Client: The target is a luciferase domain-containing protein from unclassified Candidatus Rokubacteria, possibly just one domain of it.

Target sequence: MAARLNEALGGWSGVRITPMFGRWGYFVGETLFACFPLKEKERDLWIRLSTDDQARALRGGRIRPHRRFARRGWVELDVEAPEDVSRALAWLRRAHALASRTARIDEHKEA

Starting minibinder: MKLEEILEELKKGFTDIKLAGIFFAEMYDDLPEEAVDELEKALKEKSKEKGIPEEDVEEFIKAFKKEREKLKNQ

Consultant: Every structure and effect on binding described here comes from computation, not from experiment.

Client: The first round makes Phe14→Lys + Tyr28→Ala in the binder. What happens?

Consultant: Predicted binding is improved. Phe14 has no lasting target contact, whereas the lysine hydrogen-bonds to the backbone of target Pro19. Binder Tyr28 lies against target Phe21 and bonds to its backbone; alanine gives that up and only grazes target Phe69 and Arg72. The tyrosine thus seems dispensable, though neither replacement can be credited alone. This design becomes the incumbent, the one to build on and beat.

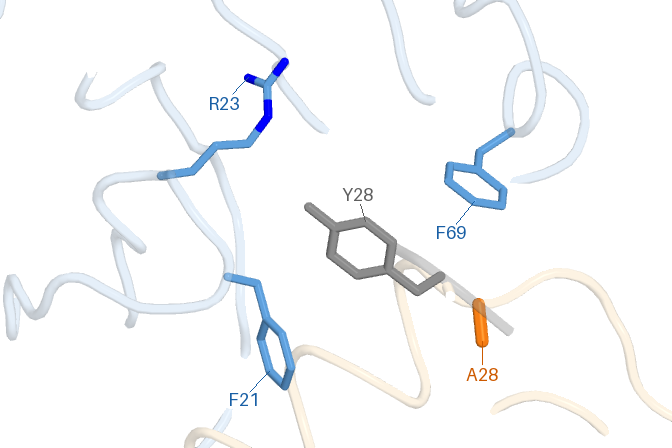
Tyr28→Ala near target Phe21, Arg23 and Phe69, with the old side chain gray, the new one orange and target residues blue. Here and below, any dashes link polar atoms that lie close in one sampled model; the text counts only contacts that most of the models share.

Client: What about Phe23→Leu + Met27→Gln + Glu67→Gln?

Consultant: The calculation strongly disfavors it and finds no reliable placement for the binder. In the incumbent's second helix, Phe23 nestles among target Met20, Phe21, Arg23, Phe27, Leu32 and Cys35, while Met27 meets target Leu32, Trp46, Phe69 and Trp74. Shrinking one and making the other polar probably undermines this largely hydrophobic core. Binder Glu67 has no stable contact to lose.

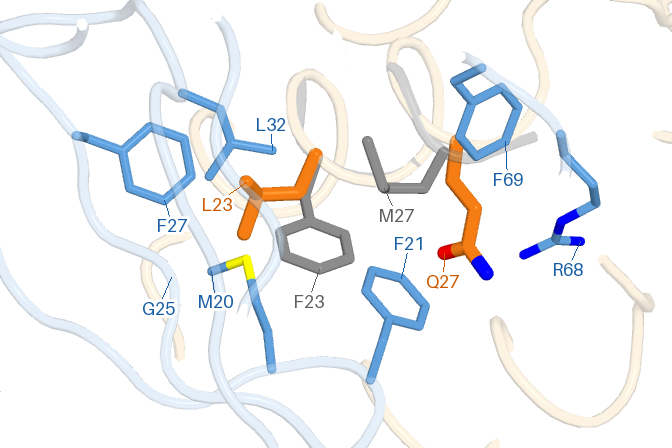
Phe23→Leu + Met27→Gln near target Phe21, Phe27, Leu32 and Phe69, with the variant laid onto the earlier pose.

Client: And Leu19→Met + Lys70→Leu?

Consultant: The modelled interaction gets weaker. Binder Leu19 rests against target Arg16 and Phe27; methionine keeps Phe27 but trades Arg16 for Glu30. In the binder's fourth helix, Lys70 forms a salt bridge with target Asp106, which uncharged leucine cannot do. Losing that pair is a plausible cost.

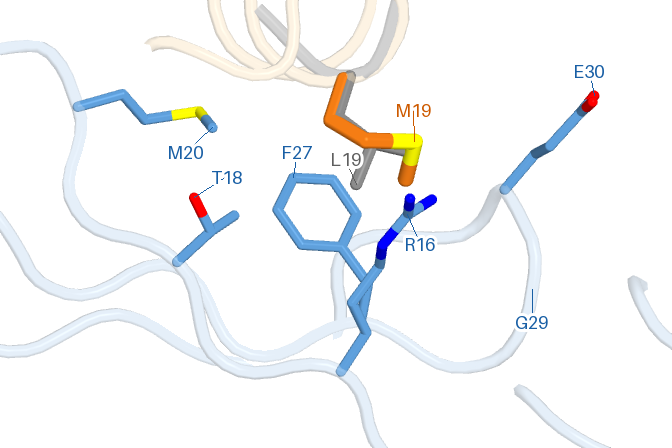
Leu19→Met beside target Arg16, Phe27 and Glu30.

Client: How does Leu19→Met + Glu26→Arg fare?

Consultant: Predicted binding is sharply reduced, with no trustworthy pose. Binder Glu26 normally touches target Leu32, hydrogen-bonds to Trp74 and forms a salt bridge with Arg72. Arginine would bring positive charge up to that positive partner. Met19 still allows a pose in the previous round, so I suspect the charge reversal most.

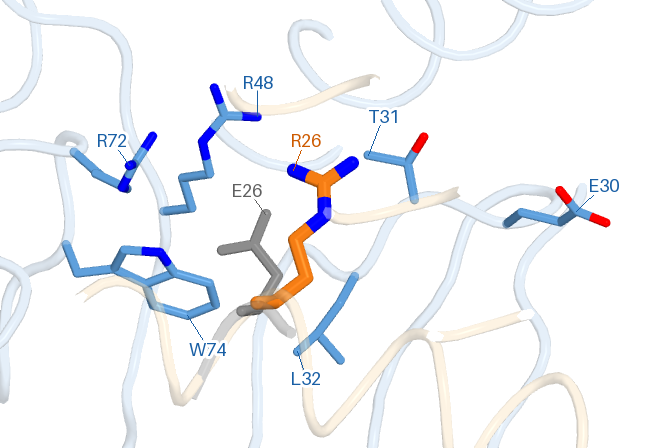
Glu26→Arg near target Leu32, Arg48, Arg72 and Trp74.

Client: What does Lys18→Pro + Lys70→Glu do?

Consultant: It is predicted to be very harmful, and the binder's position becomes uncertain. Both lysines have acidic target partners, Glu30 for Lys18 and Asp106 for Lys70. Proline removes the first salt bridge and may distort the second helix, while glutamate could turn the other attraction into repulsion.

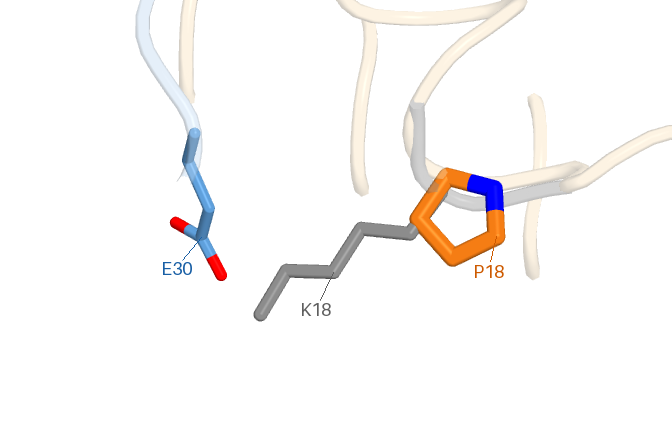
Lys18→Pro near target Glu30, with the variant laid onto the earlier pose.

Client: How about Glu5→Arg + Lys18→Ile?

Consultant: The modelled interaction gets much weaker, and no convincing complex emerges. Binder Glu5 only brushes target Phe21, while isoleucine cannot reproduce Lys18's salt bridge with target Glu30. Two different substitutes for Lys18 now accompany large losses, which suggests that its charge matters, although each comes with another replacement.

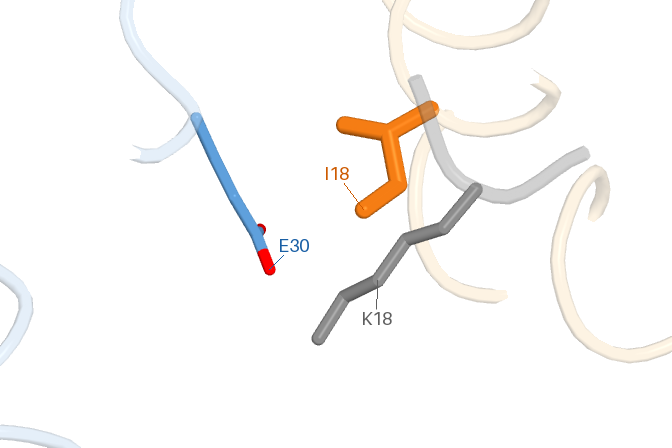
Lys18→Ile beside target Glu30.

Client: What comes of Asp29→Ser + Leu71→Ile?

Consultant: The calculation favors it, making it the new incumbent. Serine gives up Asp29's salt bridge with target Arg68, but neighboring binder Asp30 takes over the pairing. Ile71 sits against target Arg72, which leucine hardly reaches. Binder Glu26 swaps a backbone hydrogen bond to Arg72 for closer packing, and binder Glu5 settles against target Phe21. A snugger fit around the arginine may explain the gain.

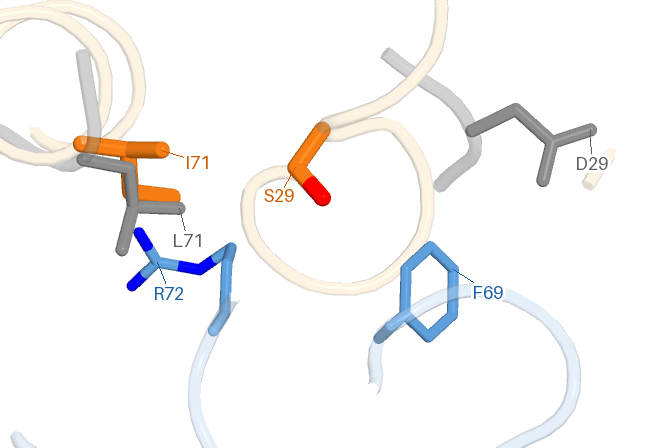
Asp29→Ser + Leu71→Ile near target Phe69 and Arg72, with the old binder laid onto the new pose.

Client: And Ala20→Arg + Ile71→Lys?

Consultant: Predicted binding is reduced. Binder Ala20 touches target Met20 and Phe21, and arginine keeps only Met20. Lys71 adds a backbone hydrogen bond with target Arg72 but brings like charges together. Binder Met27 also loses target Trp74, and binder Gln74 loses its bond to Arg72. The new bond apparently fails to make up for these changes.

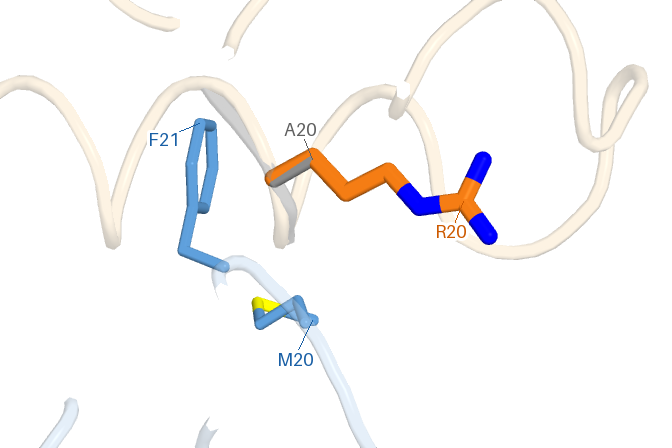
Ala20→Arg beside target Met20 and Phe21.

Client: What is the result of Leu19→Phe + Ala35→Glu + Val36→Ala?

Consultant: These are predicted to be helpful, and all three pass into the incumbent. Phe19 meets the same target residues as leucine, Arg16 and Phe27, with a flat ring that could suit both. Binder Asp16 gains a salt bridge with target Arg16, while binder Ala20 loosens from target Met20. Positions 35 and 36, in the binder's third helix, make no lasting target contact before or after, so any contribution from them is presumably indirect.

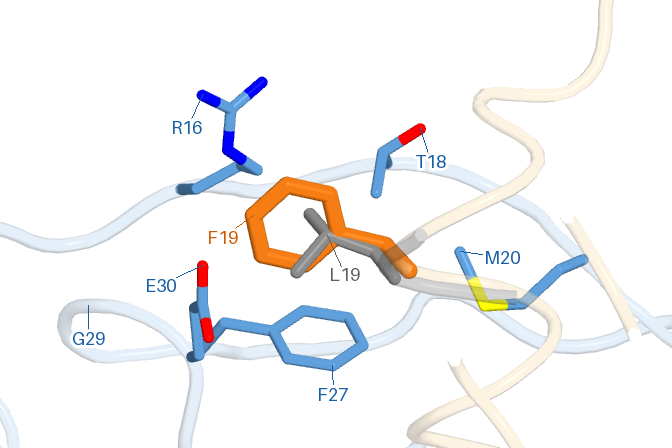
Leu19→Phe beside target Arg16 and Phe27.

Client: What about Met1→Ser + Ala20→Gln?

Consultant: Predicted binding is essentially unchanged, so the incumbent stays. Neither residue at binder position 1 engages the target. Gln20 reaches target Met20 better than alanine does, while binder Glu26 loses its packing against target Arg72. Position 20 seems to have room for a longer neutral side chain, without clear benefit.

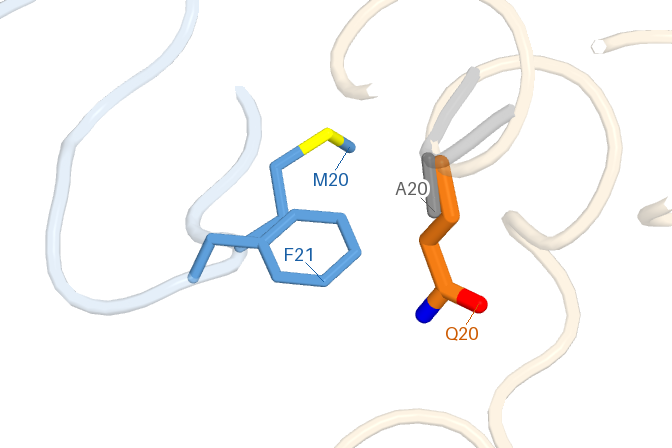
Ala20→Gln beside target Met20 and Phe21.

Client: How does Ser29→Trp + Ile71→Trp turn out?

Consultant: It is heavily disfavored by the calculation. Where serine makes only glancing contact, Trp29 spreads over target Phe69, Arg71 and Arg72 and bonds to the backbone of Arg68. Trp71 still meets target Arg72. However, binder Met27 loses target Trp74, and binder Gln74 loses its bond to Arg72. Two bulky rings may displace better interactions than they supply.

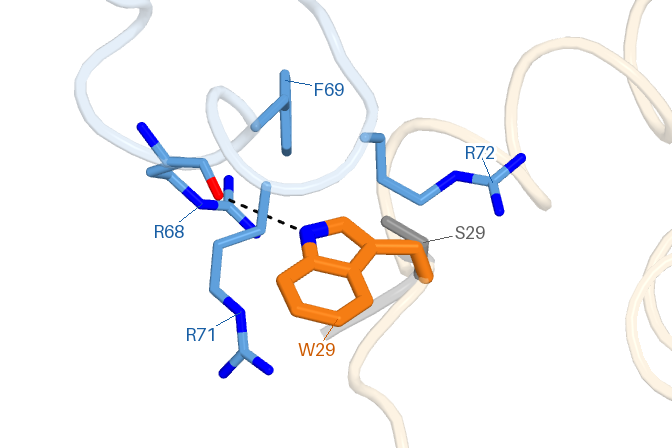
Ser29→Trp near target Arg68, Phe69, Arg71 and Arg72.

Client: And Ala20→Ser + Ile71→Phe?

Consultant: The modelled interaction gets weaker. Ser20 skims target Met20 and Phe21 just as alanine does, and Phe71 lies against target Arg72 just as isoleucine does. The contacts do not explain the loss.

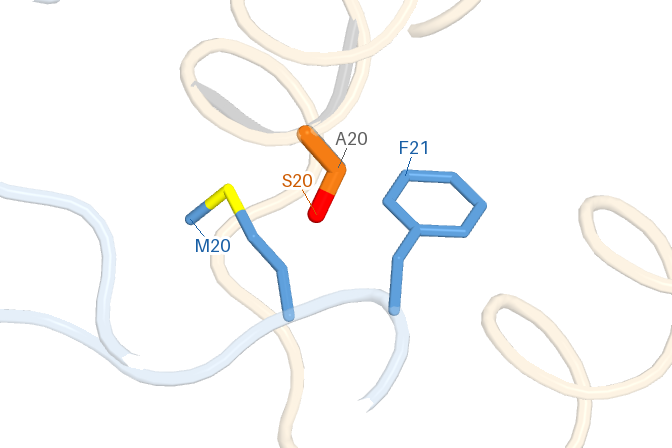
Ala20→Ser beside target Met20 and Phe21.

Client: What happens with Glu9→Leu + Ile71→Glu?

Consultant: Predicted binding falls steeply, and the pose cannot be assigned with confidence. Glu9, in the binder's first helix, lies along target Met20 and Phe21 and hydrogen-bonds to the Phe21 backbone. A leucine side chain cannot make that bond. Glu71 might seem a natural partner for target Arg72, but it does not rescue this combination.

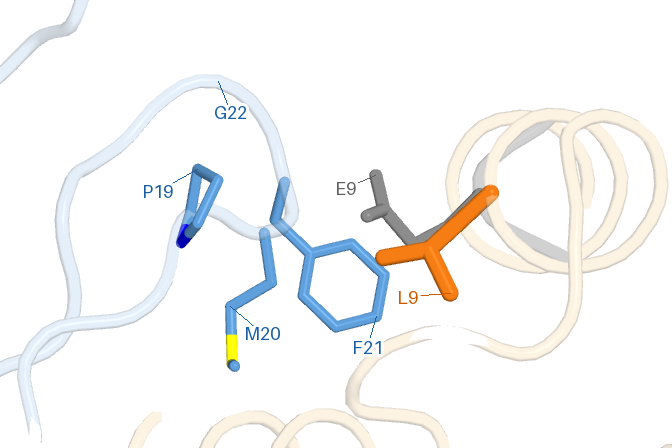
Glu9→Leu near target Met20 and Phe21, with the variant laid onto the earlier pose.

Client: How about Glu9→Ala + Ala36→Val + Ile71→Leu?

Consultant: The set is predicted to be very harmful. Ala9 loses all of the glutamate's contacts. Binder Met27 shifts from target Trp46 toward Phe21, and binder Asp16 loses its salt bridge with target Arg16. Val36 stays clear of the target, and Leu71 still meets target Arg72. Both of those restore residues found in earlier incumbents, so losing Glu9 is the likeliest cause.

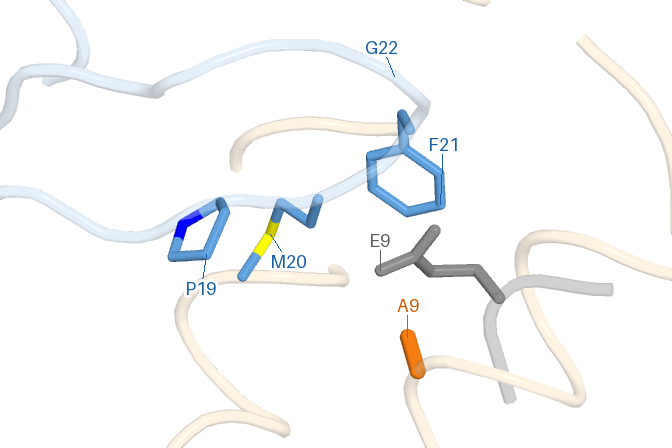
Glu9→Ala near target Met20 and Phe21.

Client: What does Ala20→Gly + Glu67→Tyr give?

Consultant: A much weaker modelled interaction. Tyr67 lies against target Glu30 and hydrogen-bonds to it, where glutamate makes only faint contact. Gly20 remains at the fringe of target Met20 and Phe21. Meanwhile binder Glu26 loses its packing against target Arg72 and Trp74. Glycine may loosen the second helix, or tyrosine may nudge the binder out of position.

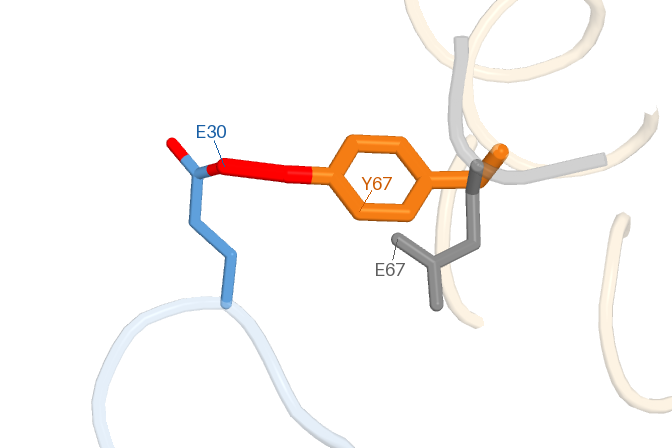
Glu67→Tyr beside target Glu30.

Client: And Glu5→Tyr + Ser29→Asp?

Consultant: Predicted binding is greatly reduced. Tyr5 makes less contact with target Phe21 than glutamate does. Asp29 gains contact with target Phe69 and a salt bridge with Arg72, but binder Glu26 no longer lies against that arginine. The two acids may compete for it, so an added salt bridge need not be a net gain.

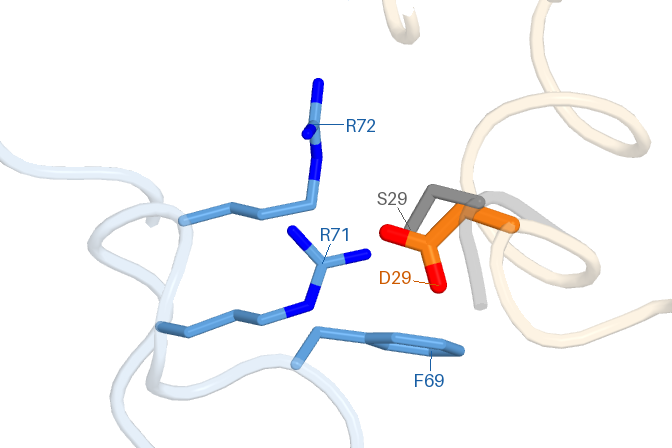
Ser29→Asp near target Phe69, Arg71 and Arg72.

Client: How does Ile6→Tyr + Glu9→Asp + Phe19→Val do?

Consultant: It is disfavored by the calculation. Tyr6 makes fuller contact with target Phe21, and binder Thr15 picks up a bond to that residue's backbone. The shorter Asp9, however, loses its own bond there, along with target Met20. Val19 keeps target Phe27 but leaves Arg16 for Thr18 and Met20. Binder Asp16 loses its salt bridge, and binder Phe23 loses target Arg23 and Phe27. The shorter side chains seem to seat the core less well.

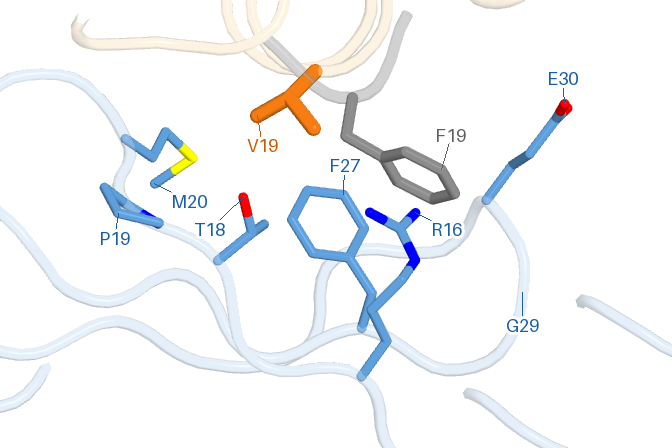
Phe19→Val near target Arg16, Thr18, Met20 and Phe27.

Client: What about Phe19→Leu + Leu31→Met + Lys44→Arg?

Consultant: These are predicted to be harmless, with no clear gain, so the incumbent stays. Leu19 keeps target Arg16 and Phe27, and binder positions 31 and 44 remain off the interface. Binder Asp16 loses its salt bridge while binder Ala20 regains target Met20. Since leucine serves about as well here, the earlier gain cannot safely be credited to Phe19 alone.

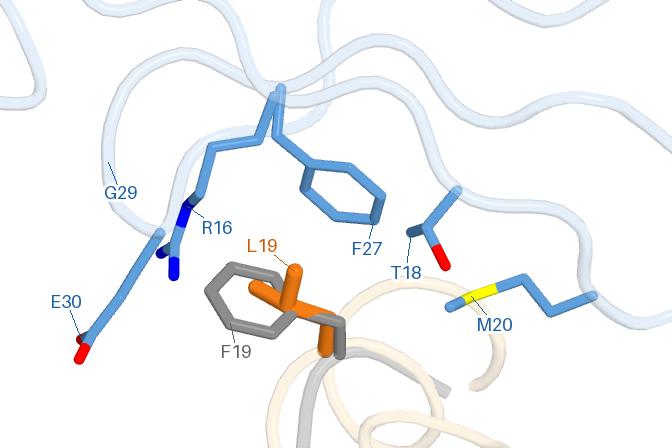
Phe19→Leu beside target Arg16 and Phe27.

Client: Which design comes out best overall?

Consultant: The one carrying Phe14→Lys + Leu19→Phe + Tyr28→Ala + Asp29→Ser + Ala35→Glu + Val36→Ala + Leu71→Ile. Its predicted binding is far better than the starting design's, and its interface is modelled with confidence.

Final sequence: MKLEEILEELKKGKTDIKFAGIFFAEMASDLPEEEADELEKALKEKSKEKGIPEEDVEEFIKAFKKEREKIKNQ

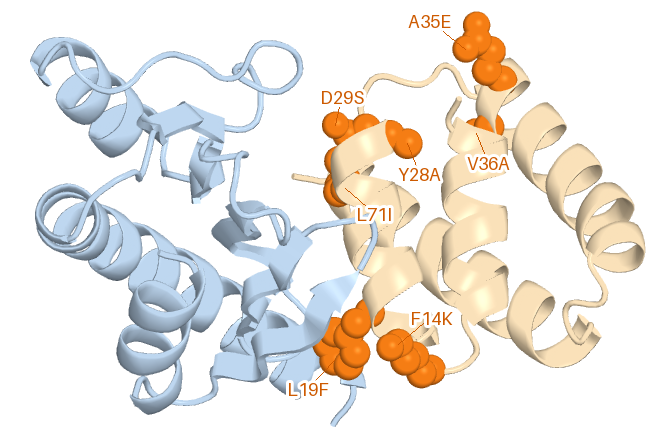
The whole final complex, with the target pale blue, the binder pale orange and side chains that differ from the start as orange spheres.

Client: So what does this target want from a binder?

Consultant: Because replacements always come in groups, the lessons for single positions are inferences. The predictions favor a hydrophobic core on the binder's second helix: aromatic Phe23 against the target patch around Met20, Phe21, Phe27 and Leu32, Met27 against target Trp46, Phe69 and Trp74, and phenylalanine or leucine at 19 against target Arg16 and Phe27. Binder Phe24 and Phe60 also cover target Phe21, though neither is varied.

Around that core, they favor precisely placed polar groups. Binder Glu9 reaches the backbone of target Phe21, and binder Glu26 holds target Arg72 and Trp74. Binder Lys18 and Lys70 pair with target Glu30 and Asp106. The unvaried binder Asp30 and Lys66 add salt bridges with target Arg68 and Glu110.

Near target Arg72, the favored design has small neutral residues at binder positions 28 and 29 and isoleucine at 71. The predictions argue against bulky rings or added charge at 29 and 71, shortening Glu9, making the core smaller or more polar, glycine or proline in the second helix, and removing or reversing paired charges. New contacts at the rim tend not to pay when established ones are lost.